# Editing a minibinder against a staphylococcal fructose transporter

Target sequence: MRVTELLTKDTIAMDLMANDKNGVIDELVNQLDKAGKLSDVASFKEAIHNRESQSTTGIGEGIAIPHAKVAAVKSPAIAFGKSKAGVDYQSLDMQPAHLFFMIAAPRRWRPNTSRCFS

Starting binder, 93 residues: MKKKVRYMKVRYKLAEGEYVELIIKREGNKQTVYLLDEDRTIILKIPLENGKIKELKINTGEKFDVSKEFPKNVPEVEIDDEDQQDNFKKLYQ

Backbone model:
């Protein structure tokens, strides 16, 4: 599957407005929902929070990669977001996160041998 | 002090043989974040200097050139929704 099928203009936010971790997650989840990628917004958001509660996805260098694989995702997608001010994401290097790559994956997904539907 | 180029790599597994790859290149006060397709086509290229985005490039057709400055022992984490706790710490070792 091409990454250009995962990341579209509808899932790109160049100016995130949130000032905390929960607010960033809300904005990115809303982007995925507006792009038609989610069948259950609350379920996907809960899955993201459950994953973050295990250990931060703020990997350092200003980057976070929140992610979840759940039935509430219709098809794989990436939401990209940029925060100019940065957000405390409890990152591993103790620095704010500025670039966010939220990865949404369905629980069961079969991309191979699909019929050509141009 | 001489500039030191450092790379970090993160891969997310969508399915068997289907991955999303993120490369972070750091050179002094400059950082470049790449989102790559599986054939190393650059989908996002995000250069930063002193924390400011210089330019966002989307799917220009450019390929990530591993032959120039990509070191053999790049810190790497592969993640999925079944990943182990603290896998990201490997990026700092």
């Amino acid at each position: 599957m091409r990454v250009t099928e995962l990341l579209t203009k509808d899932t790109i936010a160049m100016d995130l407005m949130a000032n905390d971790k929960n607010g960033v997650i809300d904005e990115l989840v809303n982007q995925l929902d507006k792009a038609g990628k989610l069948s259950d917004v609350a379920s996907f958001k809960e899955a993201i929070h459950n994953r973050e509660s295990q250990s931060t996805t703020g990997i350092g260098e200003g980057i976070a990669i929140p992610h979840a694989k759940v039935a509430a995702v219709k098809s794989p997608a990436i939401a990209f977001g940029k925060s100019k001010a940065g957000v405390d994401y409890q990152s591993l290097d103790m620095q704010p996160a500025h670039l966010f790559f939220m990865i949404a994956a369905p629980r069961r997904w079969r991309p191979n041998t699909s019929r050509c539907f141009s | 002090m001489k500039k030191k180029v450092r790379y970090m790599k993160v891969r997310y597994k969508l399915a068997e043989g289907e991955y999303v790859e993120l490369i972070i290149k750091r050179e002094g006060n400059k950082q470049t974040v790449y989102l790559l397709d599986e054939d190393r086509t650059i989908i996002l290229k995000i250069p930063l200097e002193n924390g400011k985005i210089k330019e966002l490039k989307i799917n220009t057709g450019e390929k990530f050139d591993v032959s120039k400055e990509f070191p053999k022992n790049v810190p790497e984490v592969e993640i999925d929704d079944e990943d182990q706790q603290d896998n990201f710490k490997k990026l700092y070792q």

The target was the fructose-specific PTS transporter subunit IIABC from Staphylococcus, possibly just one domain of it. The binder's strands covered a hydrophobic surface that included target I63, I78, F80, L99 and F101, while its helix met the target loop around I59. Charged target residues such as R51, E61 and K69 offered polar partners.

All structures and binding outcomes here were computed, not measured. Each step edited the reference, meaning the best binder up to that point. Residues belong to the binder unless marked as the target's.

## 1. E18→D, E38→L and K89→R

E18, in strand 2, hydrogen-bonded to the backbone of target M1 and lay against target P111. Loop residue E38 grazed target M1, and helical K89 had no steady partner. In this variant, binding was predicted to be about as strong as in the reference, so the edits were dropped.

D18 kept the hydrogen bond, D18 and L38 both rested on target M1, and R89 brushed target L92. Extra contact with a chain end, which is often mobile, may have been worth little.

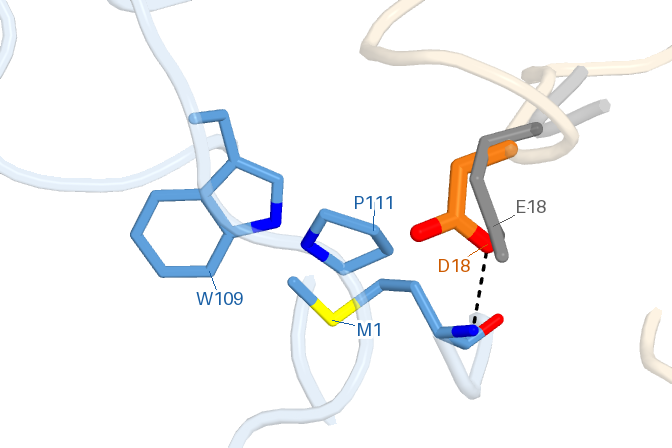
E18→D near target M1, W109 and P111, with the old side chain gray, the new one orange and target residues blue. Each close-up shows one of several predicted models, with close polar atoms joined by dashes; the text follows the consensus of the predictions, so the two can differ.

## 2. K3→S, Y12→F and Y92→F

Loop residue K3 had no lasting contact, while Y12 in strand 1 met target H67 and I103. Helical Y92 hydrogen-bonded to the target backbone at I59 and G60 and touched target I59, L92 and D93. Once edited, the design was predicted to bind neither more tightly nor more weakly, and the reference stood.

S3 stayed free, and F12 added target K69 and A105. F92, lacking a hydroxyl, kept only its packing against target I59. Either the hydroxyls mattered little or gains offset losses.

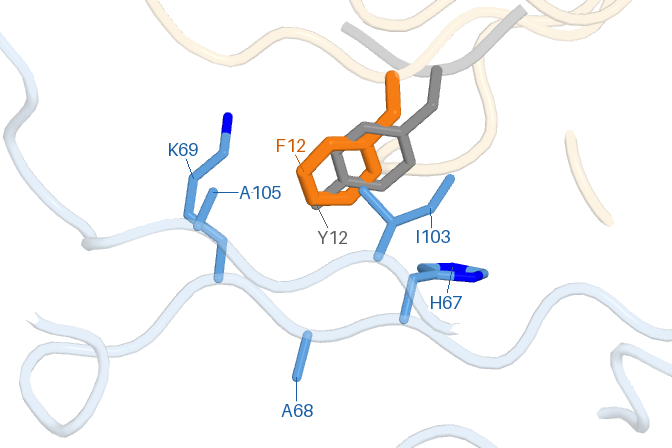
Y12→F among target H67, A68, K69, I103 and A105.

## 3. L56→Q

L56 reached from a loop to target M14. With glutamine there, the modelled binder held the target about as firmly, and the edit was set aside.

The polar amide found no steady partner, suggesting that leucine's contact had contributed little.

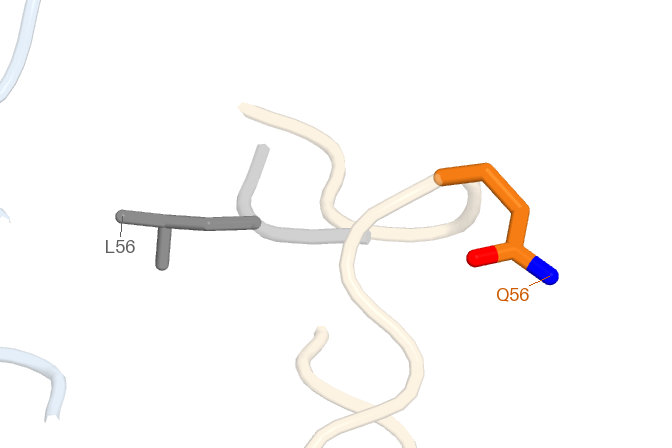
L56→Q, with the old binder overlaid on the new pose and no target residue near enough to draw.

## 4. L22→F, L35→K and I53→T

L22 in strand 2 and L35 in strand 3 both touched target F101, and L35 also met target V3. Loop residue I53 lay against target K82 and L99. Following these edits, the predicted complex was far less stable, and they were discarded.

The variant could not be placed reliably, so its contacts were unknown. A buried lysine charge, a crowding phenylalanine or lost hydrophobic surface at threonine could each have hurt, but none was tested alone.

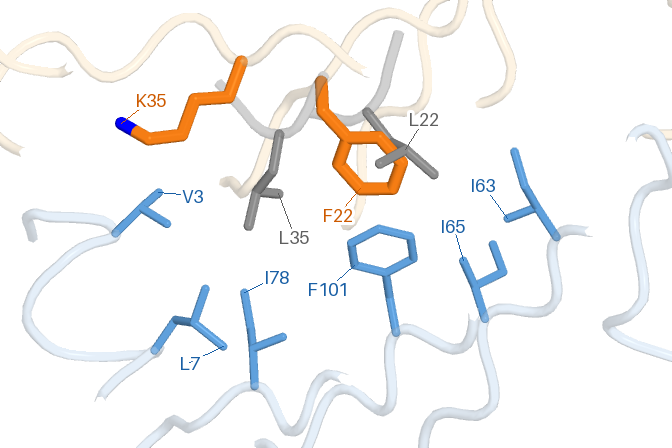
L35→K and L22→F overlaid on the earlier pose, with target V3, L7, I63, I65, I78 and F101.

## 5. A15→M, E18→Y and D83→W

A15 in strand 1 touched target W109, E18 met target M1 and P111, and loop residue D83 formed a salt bridge with target R51. With these edits, the binder was expected to bind much as before, and none was kept.

M15 stayed on target W109, and Y18 hydrogen-bonded to the target backbone at M1 and V3. W83 traded the salt bridge for packing against target I59 and L92 and a backbone hydrogen bond to target S55. Losses elsewhere, including L44 against target L7, may have cancelled the gains.

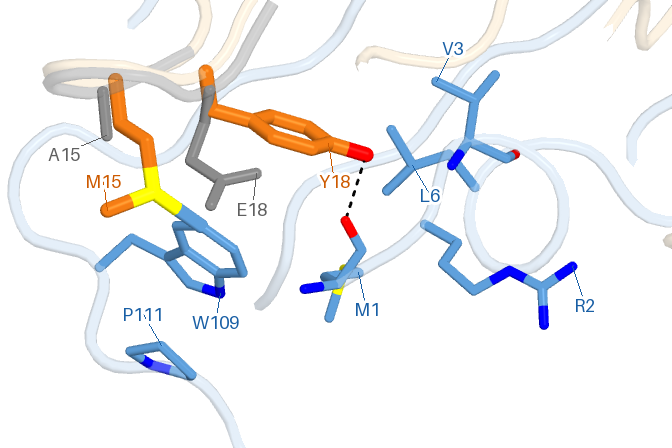
E18→Y and A15→M with target M1, R2, V3, L6, W109 and P111.

## 6. D83→W

This edit alone removed the carboxylate paired with target R51. Placed in the reference, it left predicted binding about where it was and was not retained.

Tryptophan lay against target R51, while D37 lost its polar links to target R2 and V3. Aromatic rings can pair favorably with arginine, which perhaps compensated, although step 5 had also tolerated losing the salt bridge.

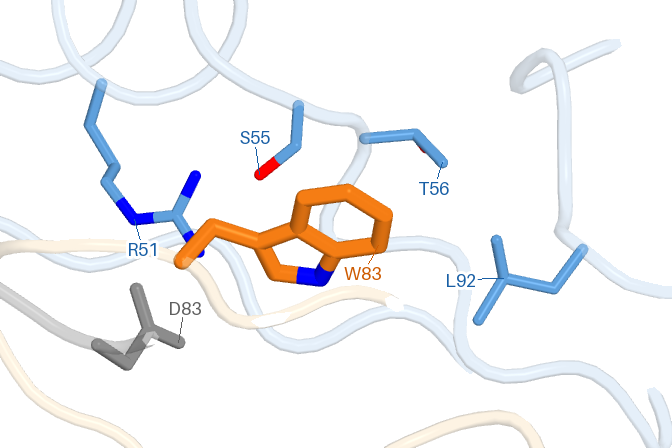
D83→W with target R51, S55, T56 and L92, the old binder overlaid on the new pose.

## 7. I24→L

I24 in strand 2 rested on target I63. In the I24→L variant, computed binding was about as strong as in the reference, which stayed unchanged.

Leucine only skimmed target I59 and I63. D80 gained a backbone hydrogen bond to target H67 while F88 lost target T57, plausibly an even trade.

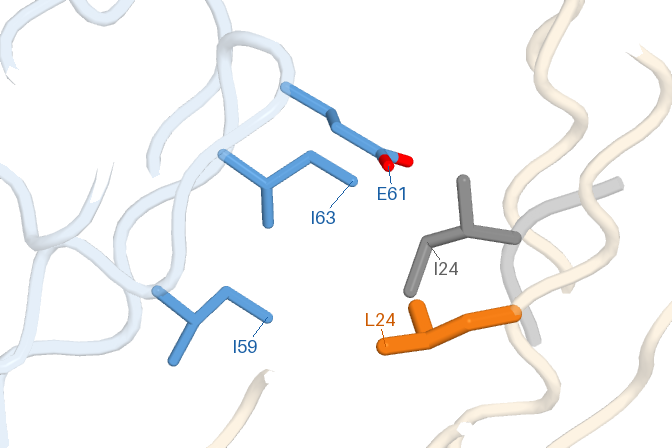
I24→L beside target I59, E61 and I63.

## 8. L56→M

The loop leucine touching target M14 was exchanged for a longer, unbranched side chain. Once L56→M was introduced, the design was predicted to be a far tighter binder, and it became the reference.

M56 still met target M14. Nearby, I58 gained target I12 and N59 hydrogen-bonded to the backbone of target L7. Farther off, V10 reached target I65, though some contacts disappeared, including E18's hydrogen bond. Methionine is more flexible than leucine and more hydrophobic than glutamine, a combination that may have let the whole loop settle against the target.

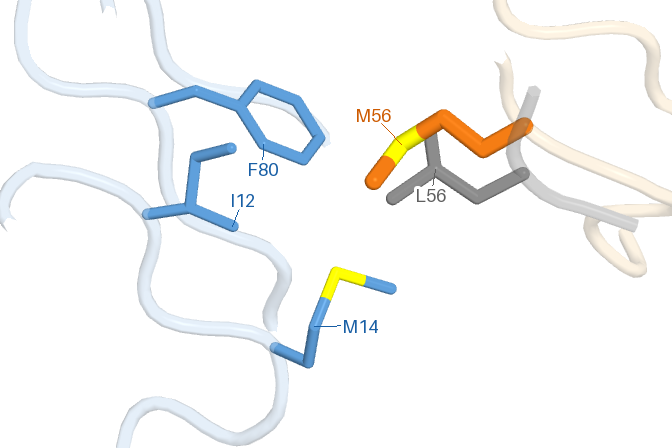
L56→M with target I12, M14 and F80.

## 9. I43→L, I46→Y and E82→F

In strand 4 of the new reference, I43 touched target L7 and I46 touched target F80 and F101. Loop residue E82 formed a salt bridge with target R110. With these edits, the modelled binder held the target far less firmly, and they were rejected.

The binder shifted position. L43 moved to target V3 and T4, Y46 moved to target K82 and L99, and F82 merely grazed target R51. Tyrosine may have been too bulky for the aromatic patch, but the lost salt bridge or the edit at 43 could also have been responsible.

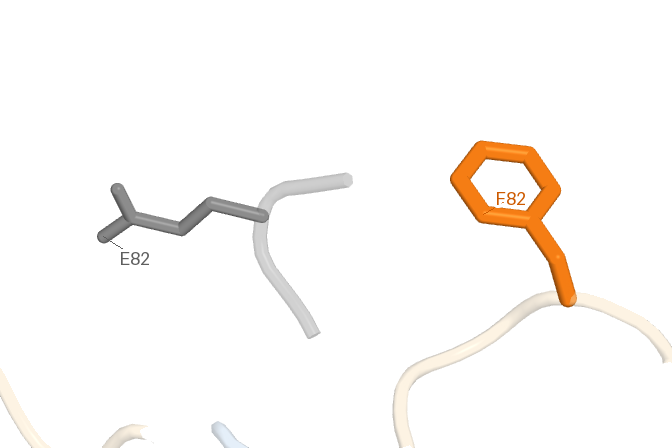
E82→F, with the old binder overlaid on the new pose and no target residue within drawing range.

## 10. E82→D

This edit shortened the acid paired with target R110. Following E82→D, the predicted complex was about equally stable, so glutamate stayed.

Aspartate formed salt bridges with target K69 and R107 instead. With several basic residues nearby, either acid could apparently find a partner.

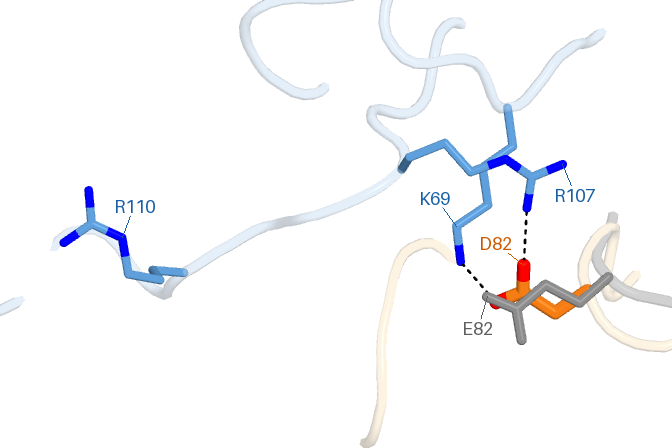
E82→D with target K69, R107 and R110.

## 11. E18→R

E18 no longer had a steady target contact. With its charge reversed, the binder was expected to bind just about as before, and the reference was retained.

Arginine brushed target V3 and L6, and D80 gained a salt bridge with target K69. Neither seemed to add much, perhaps because water competes for exposed charges.

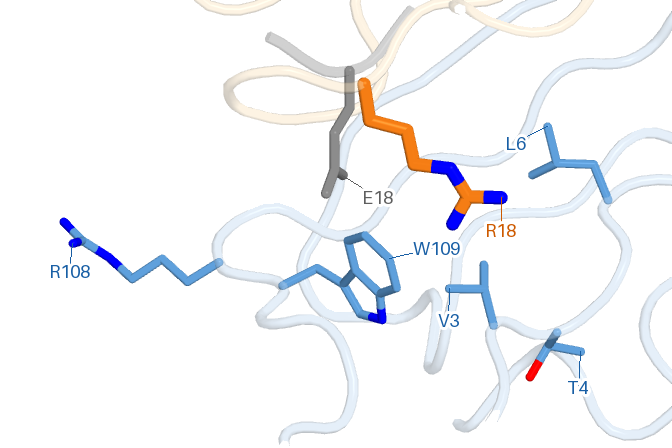
E18→R near target V3, T4, L6, R108 and W109.

## 12. E18→R, I23→Y and Q85→T

E18 and I23 in strand 2 and Q85 in a loop all lacked steady target contacts. Placed together in the reference, the edits shifted predicted binding favorably, and all three were carried forward.

R18 only grazed target M1, R2 and V3, while Y23 and T85 found no lasting partner. Elsewhere, R6 met target E61, R26 hydrogen-bonded to that residue's backbone, and G51 made a backbone hydrogen bond to target K82. The benefit was therefore probably indirect. E18→R alone had been neutral, and the contacts did not reveal which edit or combination mattered.

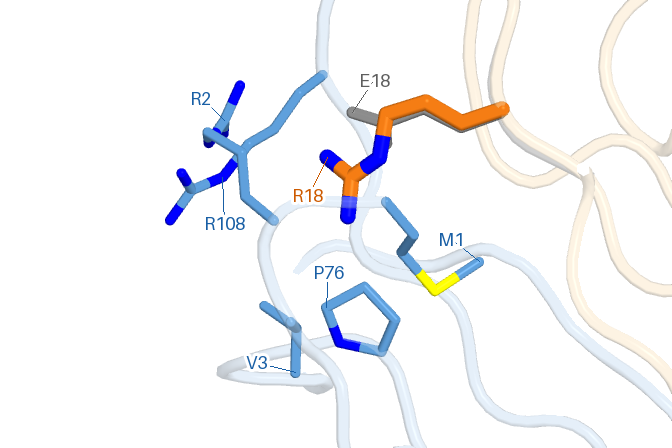
E18→R with target M1, R2, V3, P76 and R108.

## 13. Q31→L, D81→E and K89→S

Q31 in strand 3 hydrogen-bonded to the backbone of target E61. Loop residue D81 hydrogen-bonded to target H67 and touched target K69, while K89 skimmed target L92. In this variant, predicted binding roughly matched the reference, and the edits were dropped.

Both hydrogen bonds vanished. L31 lightly touched target E61, I63 and L99, E81 lay against target A68 and K69, and S89 still skimmed target L92. Those bonds thus appeared replaceable.

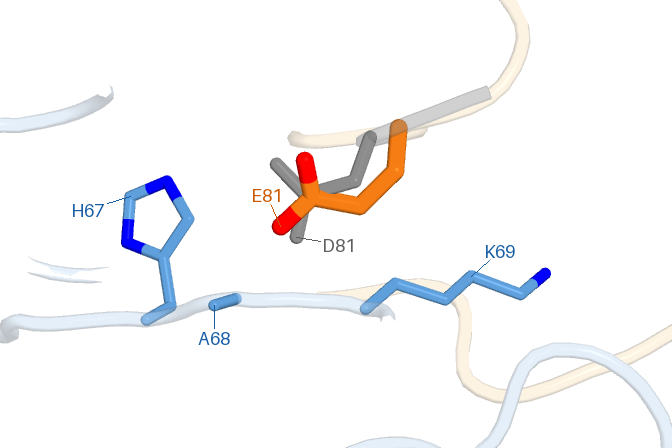
D81→E beside target H67, A68 and K69.

## 14. V74→L

V74 sat in a loop without a regular target partner. Once V74→L was introduced, computed binding became neither tighter nor weaker, and valine stayed.

Leucine also stayed off the target, so its extra carbon presumably had nothing to engage.

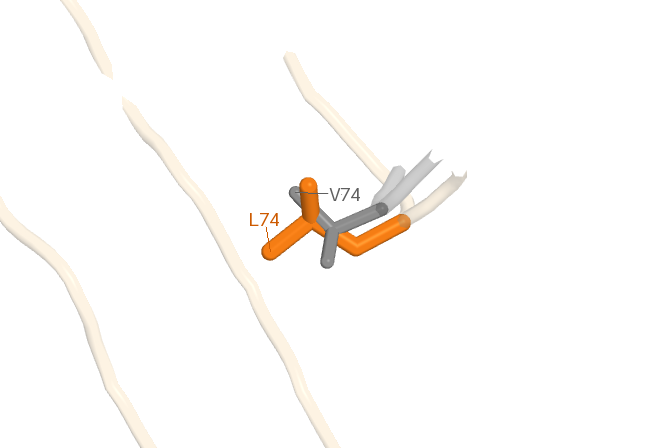
V74→L, with no target residue close enough to show.

## 15. I46→L

I46 lay against target F80 and F101. With I46→L, the binder was predicted to hold the target about as firmly, and the edit was not kept.

Leucine retained only target F80, but L44 picked up target F101. Neighboring aliphatic residues could apparently share the job of covering these rings.

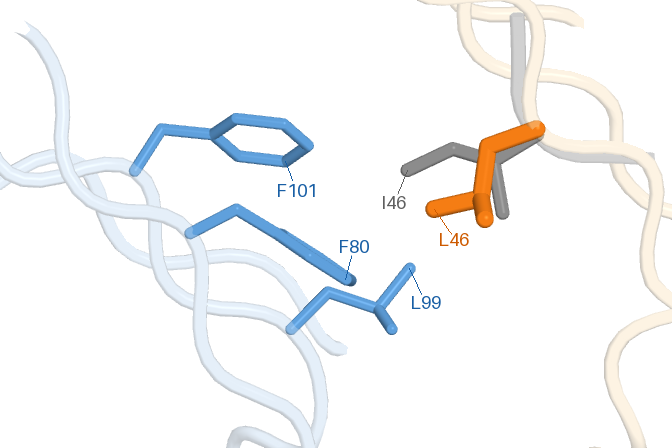
I46→L with target F80, L99 and F101.

## 16. F88→L

Helical F88 covered target T57, I59 and I65. Following F88→L, the modelled complex was similarly stable, and phenylalanine remained.

Leucine reached the same residues, suggesting that hydrophobic contact mattered more here than an aromatic ring.

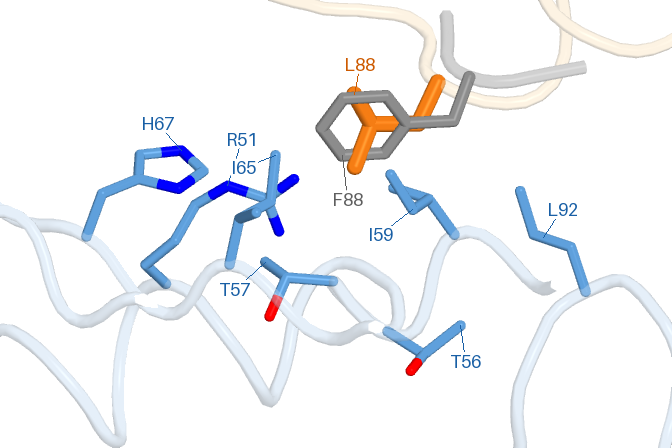
F88→L among target residues including T57, I59, I65 and H67.

## 17. E38→Y, L48→Y and D86→S

E38 had no steady partner, L48 in strand 4 touched target L99, and loop residue D86 formed a salt bridge with target R51. With these edits, the binder was expected to bind much as before, and the reference stood.

Y38 stayed free, Y48 kept target L99, and S86 only brushed target R51 and S55. New packing by I43 on target L6 and I53 on target M14 may have offset the lost charge pair.

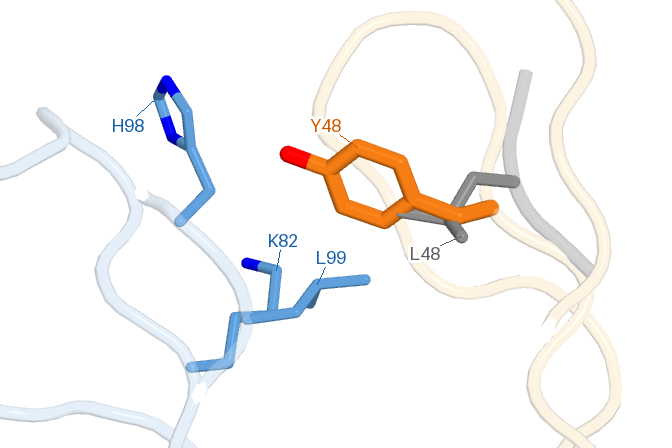
L48→Y with target K82, H98 and L99.

## What this target wants from a binder

The best design came from step 12 and carried E18→R, I23→Y, L56→M and Q85→T. It was predicted to bind far better than the start, with a confidently modelled interface.

Final sequence: MKKKVRYMKVRYKLAEGRYVELYIKREGNKQTVYLLDEDRTIILKIPLENGKIKEMKINTGEKFDVSKEFPKNVPEVEIDDEDQTDNFKKLYQ

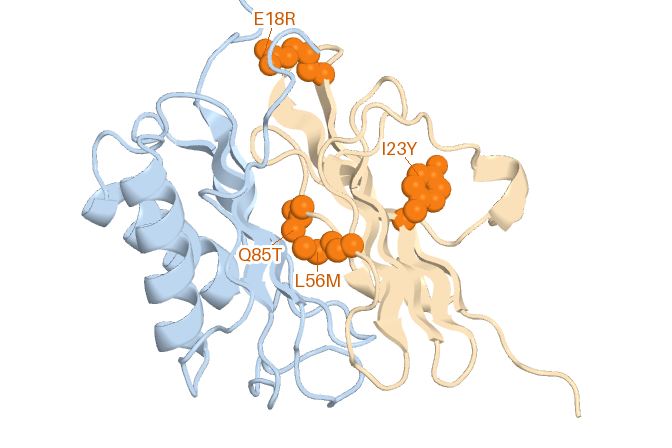
The final complex, with the target pale blue, the binder pale orange and side chains that differ from the start as orange spheres.

The predictions favored a hydrophobic, aliphatic face, with V20, L22, V33, L35, L44, I46 and I53 covering target I78, F80 and F101. Methionine at 56, against target M14, gave the only gain traceable to one edit. On the helix, positions 88, 91 and 92 supplied hydrophobic cover for target I59, with leucine tolerated at 88 and phenylalanine at 92. Either aromatic residue tried at 12 suited target H67 and I103.

Around this core, the favored design set R6 and R26 against target E61, E82 against target K69, and D86 against target R51, although individual polar contacts often seemed replaceable.

The predictions disfavored both combinations that put charge, polarity or larger rings into the core: L22→F with L35→K and I53→T, and I46→Y with I43→L and E82→F. No single edit could be blamed, but both results argued for keeping the side chains facing target F80 and F101 uncharged, aliphatic and close to their original size.